# Designing a nanobody against phosphoribosyl-ATP pyrophosphatase

The target is a bacterial phosphoribosyl-ATP pyrophosphatase: MTDAVLSRLAATIRERRAAAADTSYTRQLLDAGPKRCAKKLGEEAAETIIAALSEDDDALTGEAADLVYHLIVLLESRDIAFDDVVAKLEKRMGVSGLAEKEARKSSSGC

The starting nanobody, numbered sequentially: EVQLVESGGGLVQPGGSLRLSCAASGFTISSYDMSWVRQAPGKGLEWIGEIDTDGDTYYNPSLKSLVTISRDNSKNTLYLQMNSLRAEDTATYYCTARDPKSKGFLGIEAYWGQGTTVTVSS

Predicted complex (target, then binder):
């Protein structure tokens, strides 16, 4: 399940923060702080845009994965759980016109 | 072929200062995120800090007041200045280089030098 992978990634990033003997890239970013994490996120966003416009599908997918990773790292550097972002997205999707129409159909038993 | 060669280690007295050098070949250091990492005997690796491609520096908060990272692009050399050295700063010091455009980001995302040993002892 897609959200299970993202939840595992977020948990892994949090665990790297606490690891005593870890100089993984994740730990280095978190030690450097939110300004460094934010700068990396901005750079990966630019690389994703470039890949979308001038590279193949595999390259774009790879850059998008890097972007998601760096987003979660930035959130962790500010003590924000990725689940909080998911919760906000669920609320927004719950008010979408199609989702709202389908929810009304389901509750009425069609 | 990327190579990183650290130098400048040795024996230094407590309270002293030391500057380590990392000579890079096979790439231009200003195009890489350059870092210093150390390993005390019997302990794990500890990240010291980084200078990025824009020249911005970032430090481990526990070491911030003790260290300064710089580079000389004309010599393709990274530096670590260490001040007020203590016995706990005894370690092997490594420089690392990470290509900010590299596609890999787990485990094998940086080039490493072989290290230079610093011993802080009277």
């Amino acid at each position: 399940m897609t959200d299970a992978v993202l939840s595992r990634l977020a948990a892994t990033i949090r665990e790297r923060r606490a690891a005593a003997a870890d100089t993984s890239y994740t730990r280095q970013l978190l030690d450097a702080g939110p300004k460094r994490c934010a700068k990396k996120l901005g750079e990966e966003a630019a690389e994703t845009i470039i890949a979308a416009l001038s590279e193949d599908d595999d390259a774009l997918t790879g850059e998008a994965a890097d972007l998601v990773y760096h987003l979660i790292v930035l959130l962790e550097s500010r003590d924000i759980a990725f689940d909080d972002v998911v919760a906000k997205l669920e609320k927004r999707m719950g008010v979408s016109g199609l989702a709202e129409k389908e929810a009304r159909k389901s509750s009425s038993g069609c | 072929e990327v190579q990183l060669v650290e130098s400048g280690g040795g024996l230094v007295q407590p309270g002293g200062s030391l500057r380590l050098s990392c000579a890079a070949s096979g790439f231009t250091i200003s195009s890489y995120d350059m870092s210093w990492v150390r390993q005390a005997p019997g302990k794990g690796l500890e990240w010291i800090g980084e200078i990025d491609t824009d020249g911005d520096t970032y430090y481990n908060p526990s070491l911030k007041s003790l260290v300064t990272i710089s580079r000389d692009n004309s010599k393709n050399t990274l530096y670590l200045q260490m001040n007020s050295l203590r016995a706990e700063d005894t370690a092997t010091y490594y420089c690392t280089a990470r290509d900010p455009k590299s596609k890999g980001f787990l485990g094998i995302e940086a080039y490493w030098g072989q290290g230079t040993t610093v011993t802080v002892s009277s």

Every structure and binding effect here is predicted, not measured.

## Round 1

Problem: The binder's CDR3 loop receives p.Lys103Arg and p.Leu106Phe. Lys103 forms a salt bridge with target Glu63, while Leu106 has no lasting partner. Would you expect a stronger or weaker binder?

Solution: Much stronger, by prediction, and this becomes the running best. Arg103 pairs with target Glu63 and Asp66 and rests against Gly62. Phe106 nestles among target Leu9, Thr12, Ile13, Arg16, Thr26 and Tyr69, with a backbone hydrogen bond to Arg16. Its ring probably fills a largely nonpolar pocket, steadying neighbouring binder Phe105, which gains backbone hydrogen bonds to target Thr26. Either mutation could drive the gain.

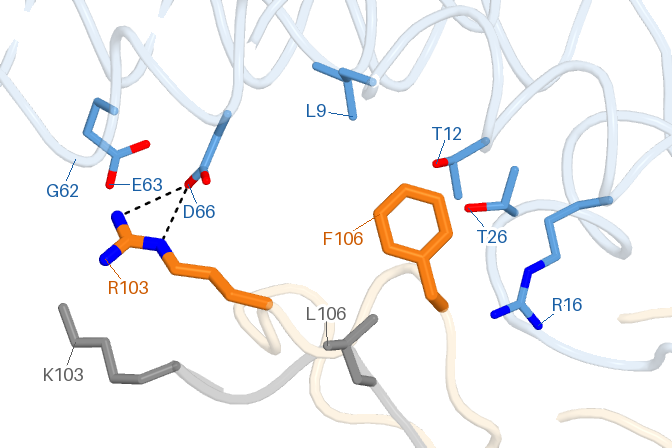
The p.Leu106Phe and p.Lys103Arg sites, old binder overlaid on the new pose, with old side chains gray, new ones orange and target residues, including Leu9, Arg16 and Glu63, blue. Dashes in these pictures mark polar contacts in a single prediction; the text follows the consensus of the predictions, so the two can differ.

## Round 2

Problem: Binder Pro100 grazes target Lys40, Phe105 lies against target Tyr25, Asp66, Tyr69 and His70, and Gly107 shares a backbone hydrogen bond with that Tyr25. Any binding penalty from p.Pro100Trp, p.Phe105Trp and p.Gly107Leu?

Solution: Yes, a large predicted penalty. Both tryptophans find contacts, but position 107 loses its backbone bond and Arg103 loses target Glu63. The added bulk may distort the loop.

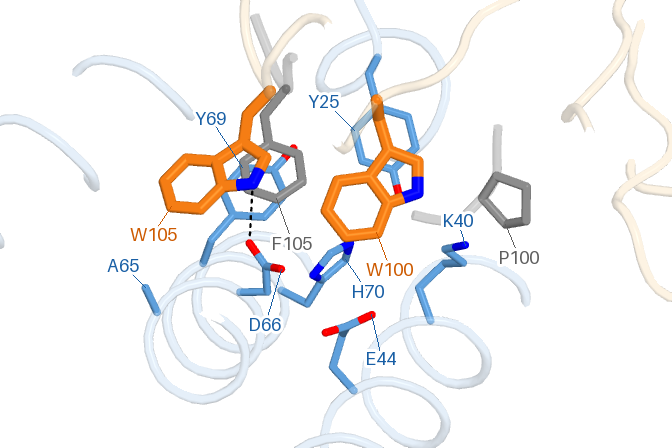
The p.Phe105Trp and p.Pro100Trp sites near target Tyr25, Asp66 and Tyr69.

## Round 3

Problem: Binder Ser35 brushes target Gln28, Tyr58 leans on target Lys35 and Arg36, and Phe106 occupies the pocket. What's the likely effect of p.Ser35Thr, p.Tyr58Trp and p.Phe106Trp?

Solution: A large predicted loss. Thr35 and Trp58 retain the old contacts, but Trp106 loses target Ile13, Thr26 and Tyr69, suggesting that the larger ring fits less well.

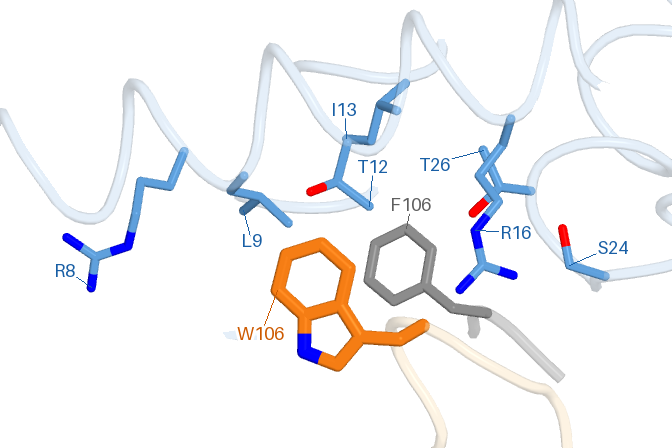
The p.Phe106Trp site beside target Leu9, Thr12 and Arg16.

## Round 4

Problem: Binder Asp56 pairs with target Lys39, and Arg103 with target Glu63 and Asp66. With p.Asp56Glu and p.Arg103Lys, is the binder stronger or weaker?

Solution: Much weaker, as modelled. Lys103 keeps the salt bridges, but Glu56 hardly engages target Lys39. The charges are unchanged, so side-chain geometry probably matters.

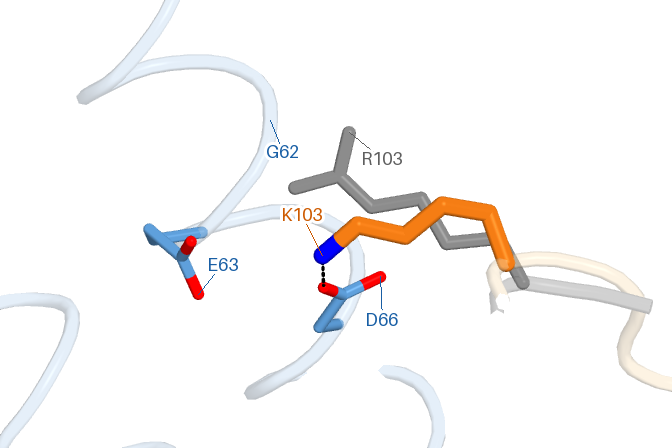
The p.Arg103Lys site with target Gly62, Glu63 and Asp66.

## Round 5

Problem: Binder Ser35 skims target Gln28, while Arg98 and the Gly107 backbone meet target Tyr25. Any penalty from p.Ser35Leu, p.Arg98Ser and p.Gly107Leu?

Solution: Yes, a heavy one is predicted. The binder cannot be placed reliably, so contacts offer no explanation.

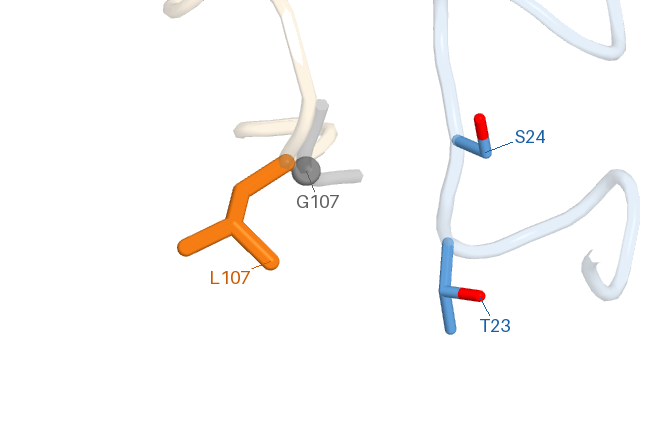
The p.Gly107Leu site with target Thr23 and Ser24.

## Round 6

Problem: Binder Asp33 and Tyr58 both contact target Arg36, and Arg103 pairs with target Glu63 and Asp66. What should p.Asp33Lys, p.Tyr58Asp and p.Arg103Leu do?

Solution: Predicted binding falls sharply, with no trustworthy pose. Plausibly, Lys33 repels target Arg36, and leucine cannot replace the salt bridges at 103.

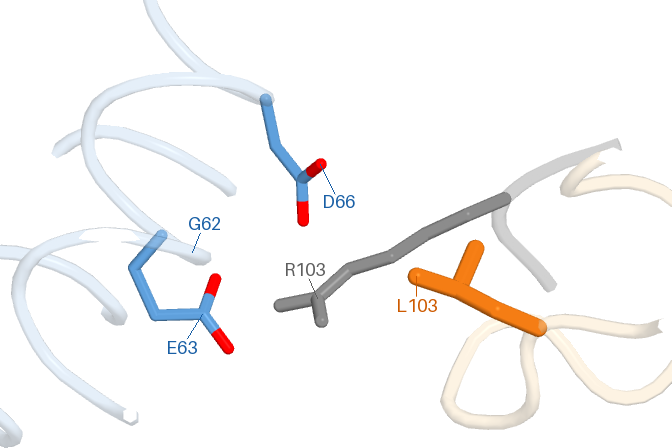
The p.Arg103Leu site, overlaid on the earlier pose, near target Glu63 and Asp66.

## Round 7

Problem: Binder Tyr58 touches target Lys35 and Arg36, Arg98 touches target Tyr25, and Phe106 fills the pocket. Stronger or weaker after p.Tyr58Val, p.Arg98Asn and p.Phe106Leu?

Solution: Far weaker, by prediction. The binder shifts, and although Val58 still meets target Arg36, neither Asn98 nor Leu106 holds a steady contact. As in the starting design, leucine seems unable to anchor the loop.

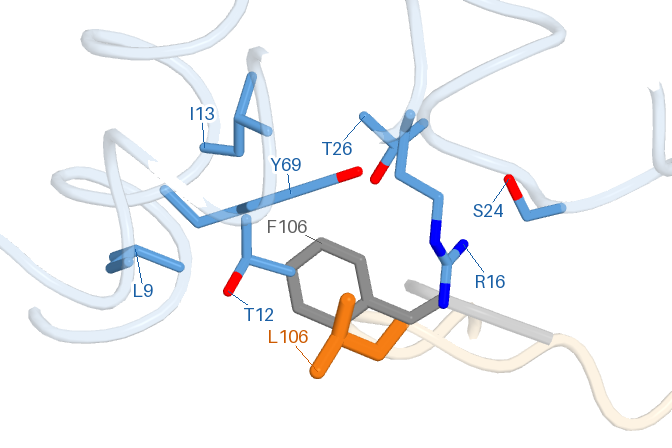
The p.Phe106Leu site with target Leu9, Ile13 and Tyr69.

## Round 8

Problem: Binder Tyr58 lies along target Lys35 and Arg36, Phe106 sits in the pocket, and Ile108 rests on target Thr23. Do p.Tyr58Arg, p.Phe106Leu and p.Ile108Tyr carry a penalty?

Solution: Yes, a severe computed one, and the pose is uncertain. Losing the pocket's ring and placing arginine beside positive target residues may both contribute.

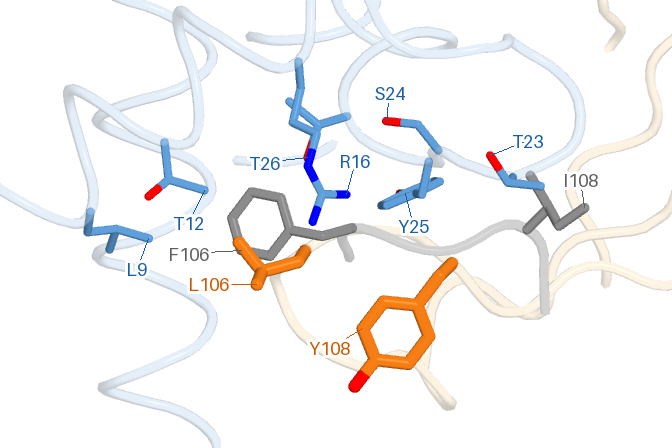
The p.Phe106Leu and p.Ile108Tyr sites with target Leu9, Arg16 and Thr23.

## Round 9

Problem: Binder Asp52 bridges target Arg36 and Lys39, while Arg103 bridges target Glu63 and Asp66. What's the likely effect of p.Asp52Trp and p.Arg103His?

Solution: A large loss is expected. No dependable pose emerges, but tryptophan and mostly neutral histidine would be poor substitutes in those charge pairs.

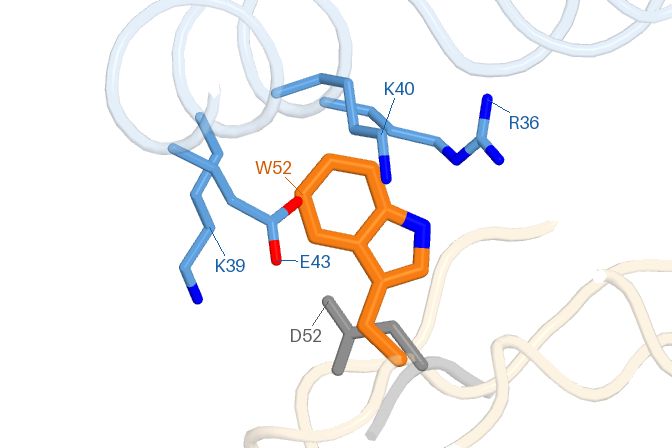
The p.Asp52Trp site with target Arg36, Lys39 and Glu43.

## Round 10

Problem: Binder Tyr59 grazes target Asp31 and Ala32, Phe106 holds the pocket, and Ile108 meets target Thr23. Would p.Tyr59Arg, p.Phe106Met and p.Ile108Met strengthen or weaken binding?

Solution: Weaken it greatly, as modelled. Arg59 and Met108 find no stable partners, and Met106 touches only target Arg16. Binder Phe105 also loses a backbone bond to target Thr26, hinting at a looser loop.

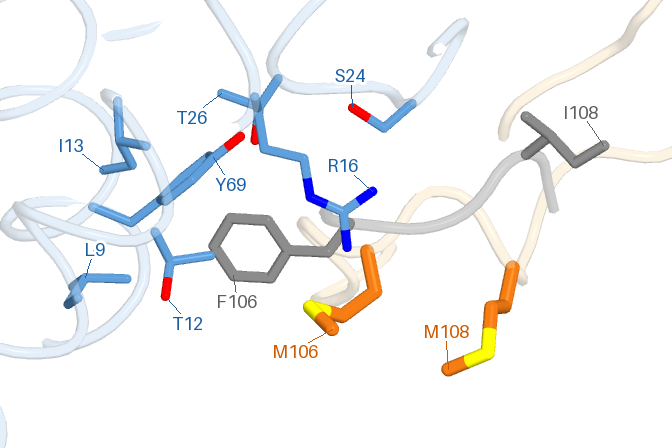
The p.Phe106Met and p.Ile108Met sites with target Thr12, Arg16 and Thr26.

## Round 11

Problem: Binder Gly104 brushes target Tyr25, Phe105 lies against target Tyr25, Asp66, Tyr69 and His70, and Ile108 touches target Thr23. Any penalty from p.Gly104Gln, p.Phe105Tyr and p.Ile108Pro?

Solution: None; predicted binding improves, making this the running best. Tyr105 keeps the backbone bonds to target Thr26 and adds a hydrogen bond to Asp66, presumably through its hydroxyl. Binder Glu109 gains one to target Gln28. Gln104 makes only glancing contact and Pro108 nothing steady, though proline may stiffen the loop. Together these changes apparently outweigh losses that include binder Gly107's backbone bond and Phe106's contact with target Tyr69.

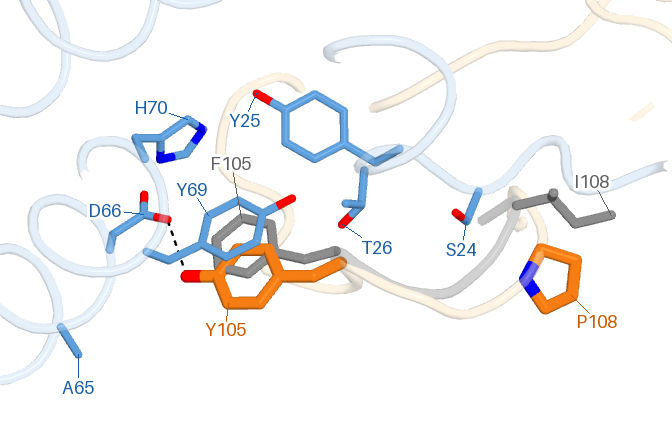
The p.Phe105Tyr and p.Ile108Pro sites with target Tyr25, Thr26, Asp66 and Tyr69.

## Round 12

Problem: Binder Asp56 pairs with target Lys39, and Phe106 remains in the pocket. What should follow from p.Asp56Pro and p.Phe106Arg?

Solution: A steep predicted loss, without a reliable pose. Proline removes a negative charge, and arginine probably suits neither the pocket's nonpolar lining nor target Arg16.

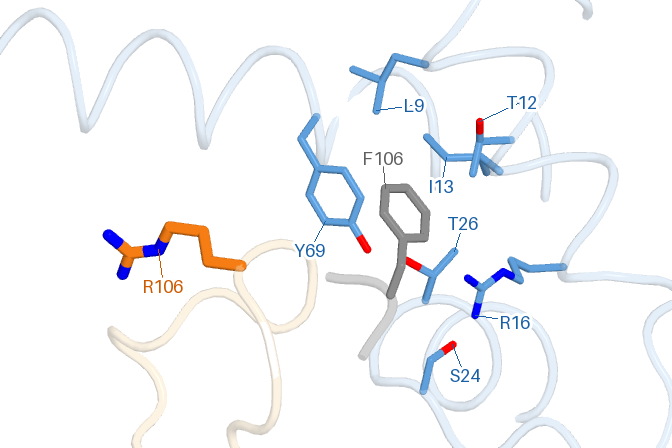
The p.Phe106Arg site, overlaid on the earlier pose, near target Leu9, Ile13 and Arg16.

## Round 13

Problem: Binder Glu50 pairs with target Arg36, Asp54 pairs with target Lys39 near the like-charged Glu43, and Phe106 fills the pocket. Stronger or weaker with p.Glu50Leu, p.Asp54Ser and p.Phe106Met?

Solution: Weaker, by prediction. Salt bridges give way to packing at Leu50 and a hydrogen bond at Ser54, while Met106 reaches only target Thr12 and Arg16. Any relief from repulsion seems insufficient to compensate.

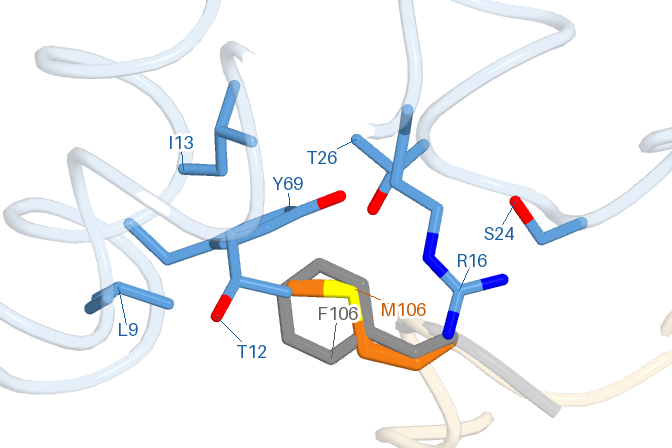
The p.Phe106Met site with target Thr12, Ile13 and Arg16.

## Round 14

Problem: Binder Arg98 rests on target Tyr25, and Glu109 hydrogen-bonds to target Gln28. Is there a cost to p.Arg98Tyr and p.Glu109Arg?

Solution: Yes, computed binding declines. Both replacements keep those partners, so the cause is unclear, although binder Asp52 now sits near target Glu43 and may be repelled.

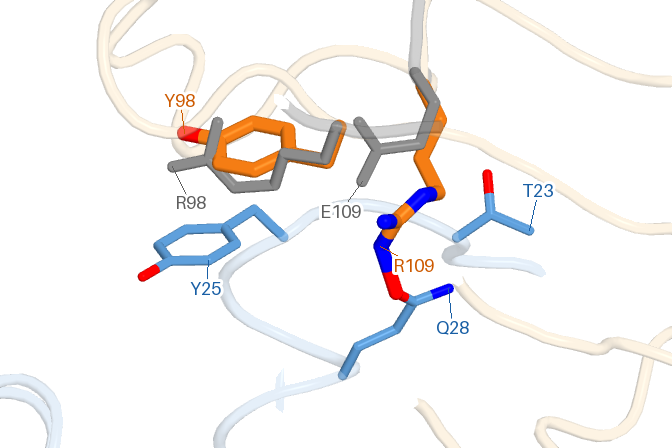
The p.Glu109Arg and p.Arg98Tyr sites with target Thr23, Tyr25 and Gln28.

## Round 15

Problem: Binder Tyr105 engages target Tyr25, Thr26, Asp66 and Tyr69, Phe106 occupies the pocket, and Glu109 bonds to target Gln28. What's the likely effect of p.Tyr105Ile, p.Phe106Trp and p.Glu109Tyr?

Solution: A large predicted loss. Ile105 gives up target Tyr25 and Asp66, and Tyr109 has no steady partner. Trp106 keeps the pocket contacts but lacks the backbone bond to target Arg16. Packing alone apparently falls short.

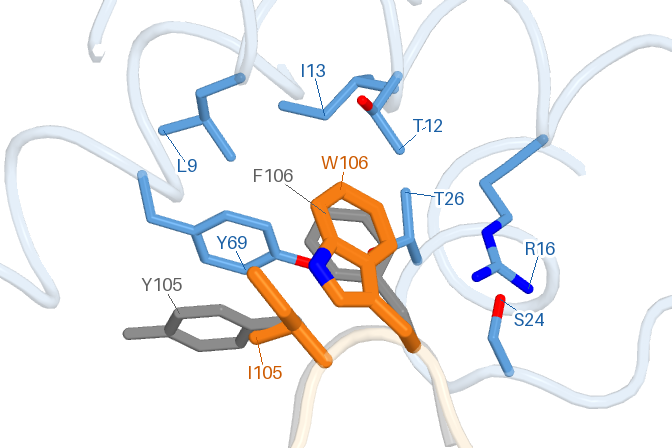
The p.Phe106Trp and p.Tyr105Ile sites with target Arg16, Thr26 and Tyr69.

## Round 16

Problem: Binder Arg103 contacts target Gly62 and Glu63, and Tyr105 hydrogen-bonds to target Asp66. Would p.Arg103Lys and p.Tyr105Phe make a stronger or weaker binder?

Solution: Much weaker, as modelled. Lys103 trades target Glu63 for Asp66, and Phe105 loses the hydrogen bond to that aspartate. Arginine's reach, tyrosine's hydroxyl or both probably matter.

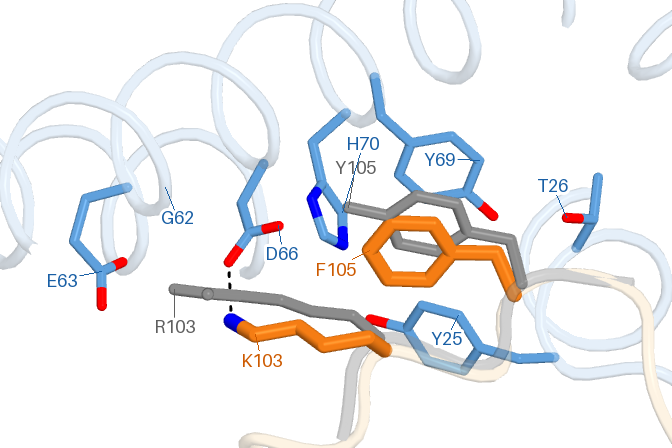
The p.Tyr105Phe and p.Arg103Lys sites with target Glu63, Asp66 and Tyr69.

## What this target wants

The best design comes from round 11 and carries p.Lys103Arg, p.Gly104Gln, p.Phe105Tyr, p.Leu106Phe and p.Ile108Pro. It is predicted to bind far better than the start, with a confidently modelled interface.

Its sequence: EVQLVESGGGLVQPGGSLRLSCAASGFTISSYDMSWVRQAPGKGLEWIGEIDTDGDTYYNPSLKSLVTISRDNSKNTLYLQMNSLRAEDTATYYCTARDPKSRQYFGPEAYWGQGTTVTVSS

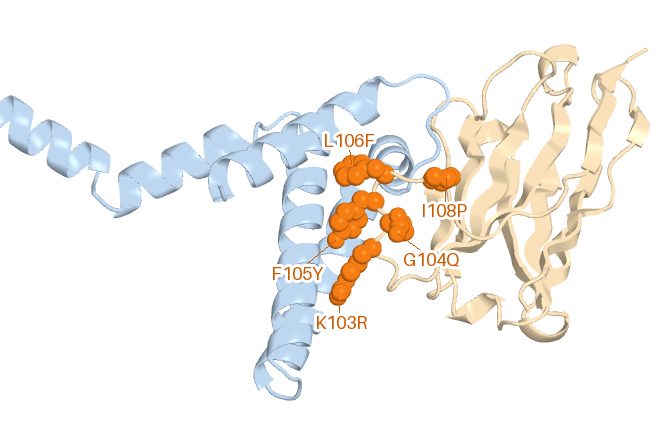
The final complex, with the target pale blue, the binder pale orange and side chains changed from the start as orange spheres.

In CDR3, the predictions favor phenylalanine at 106 for the pocket around target Leu9, Ile13 and Arg16, tyrosine at 105 for hydrogen bonds to target Thr26 and Asp66, and arginine at 103 for target Glu63. Because mutations always come in groups, these individual preferences are inferences.

They also favor keeping the binder's acidic cluster of Asp33, Glu50, Asp52, Asp54 and Asp56 opposite target Arg36 and Lys39. Binder Trp47, Tyr58, Arg98 and Glu109 add support along the target's surface from Tyr25 to Arg36.

The predictions disfavor designs that remove those charges, crowd CDR3 with bulky residues, or put leucine, methionine, tryptophan or arginine at 106. Even swaps that preserve charge deserve caution, since this surface appears sensitive to shape as well.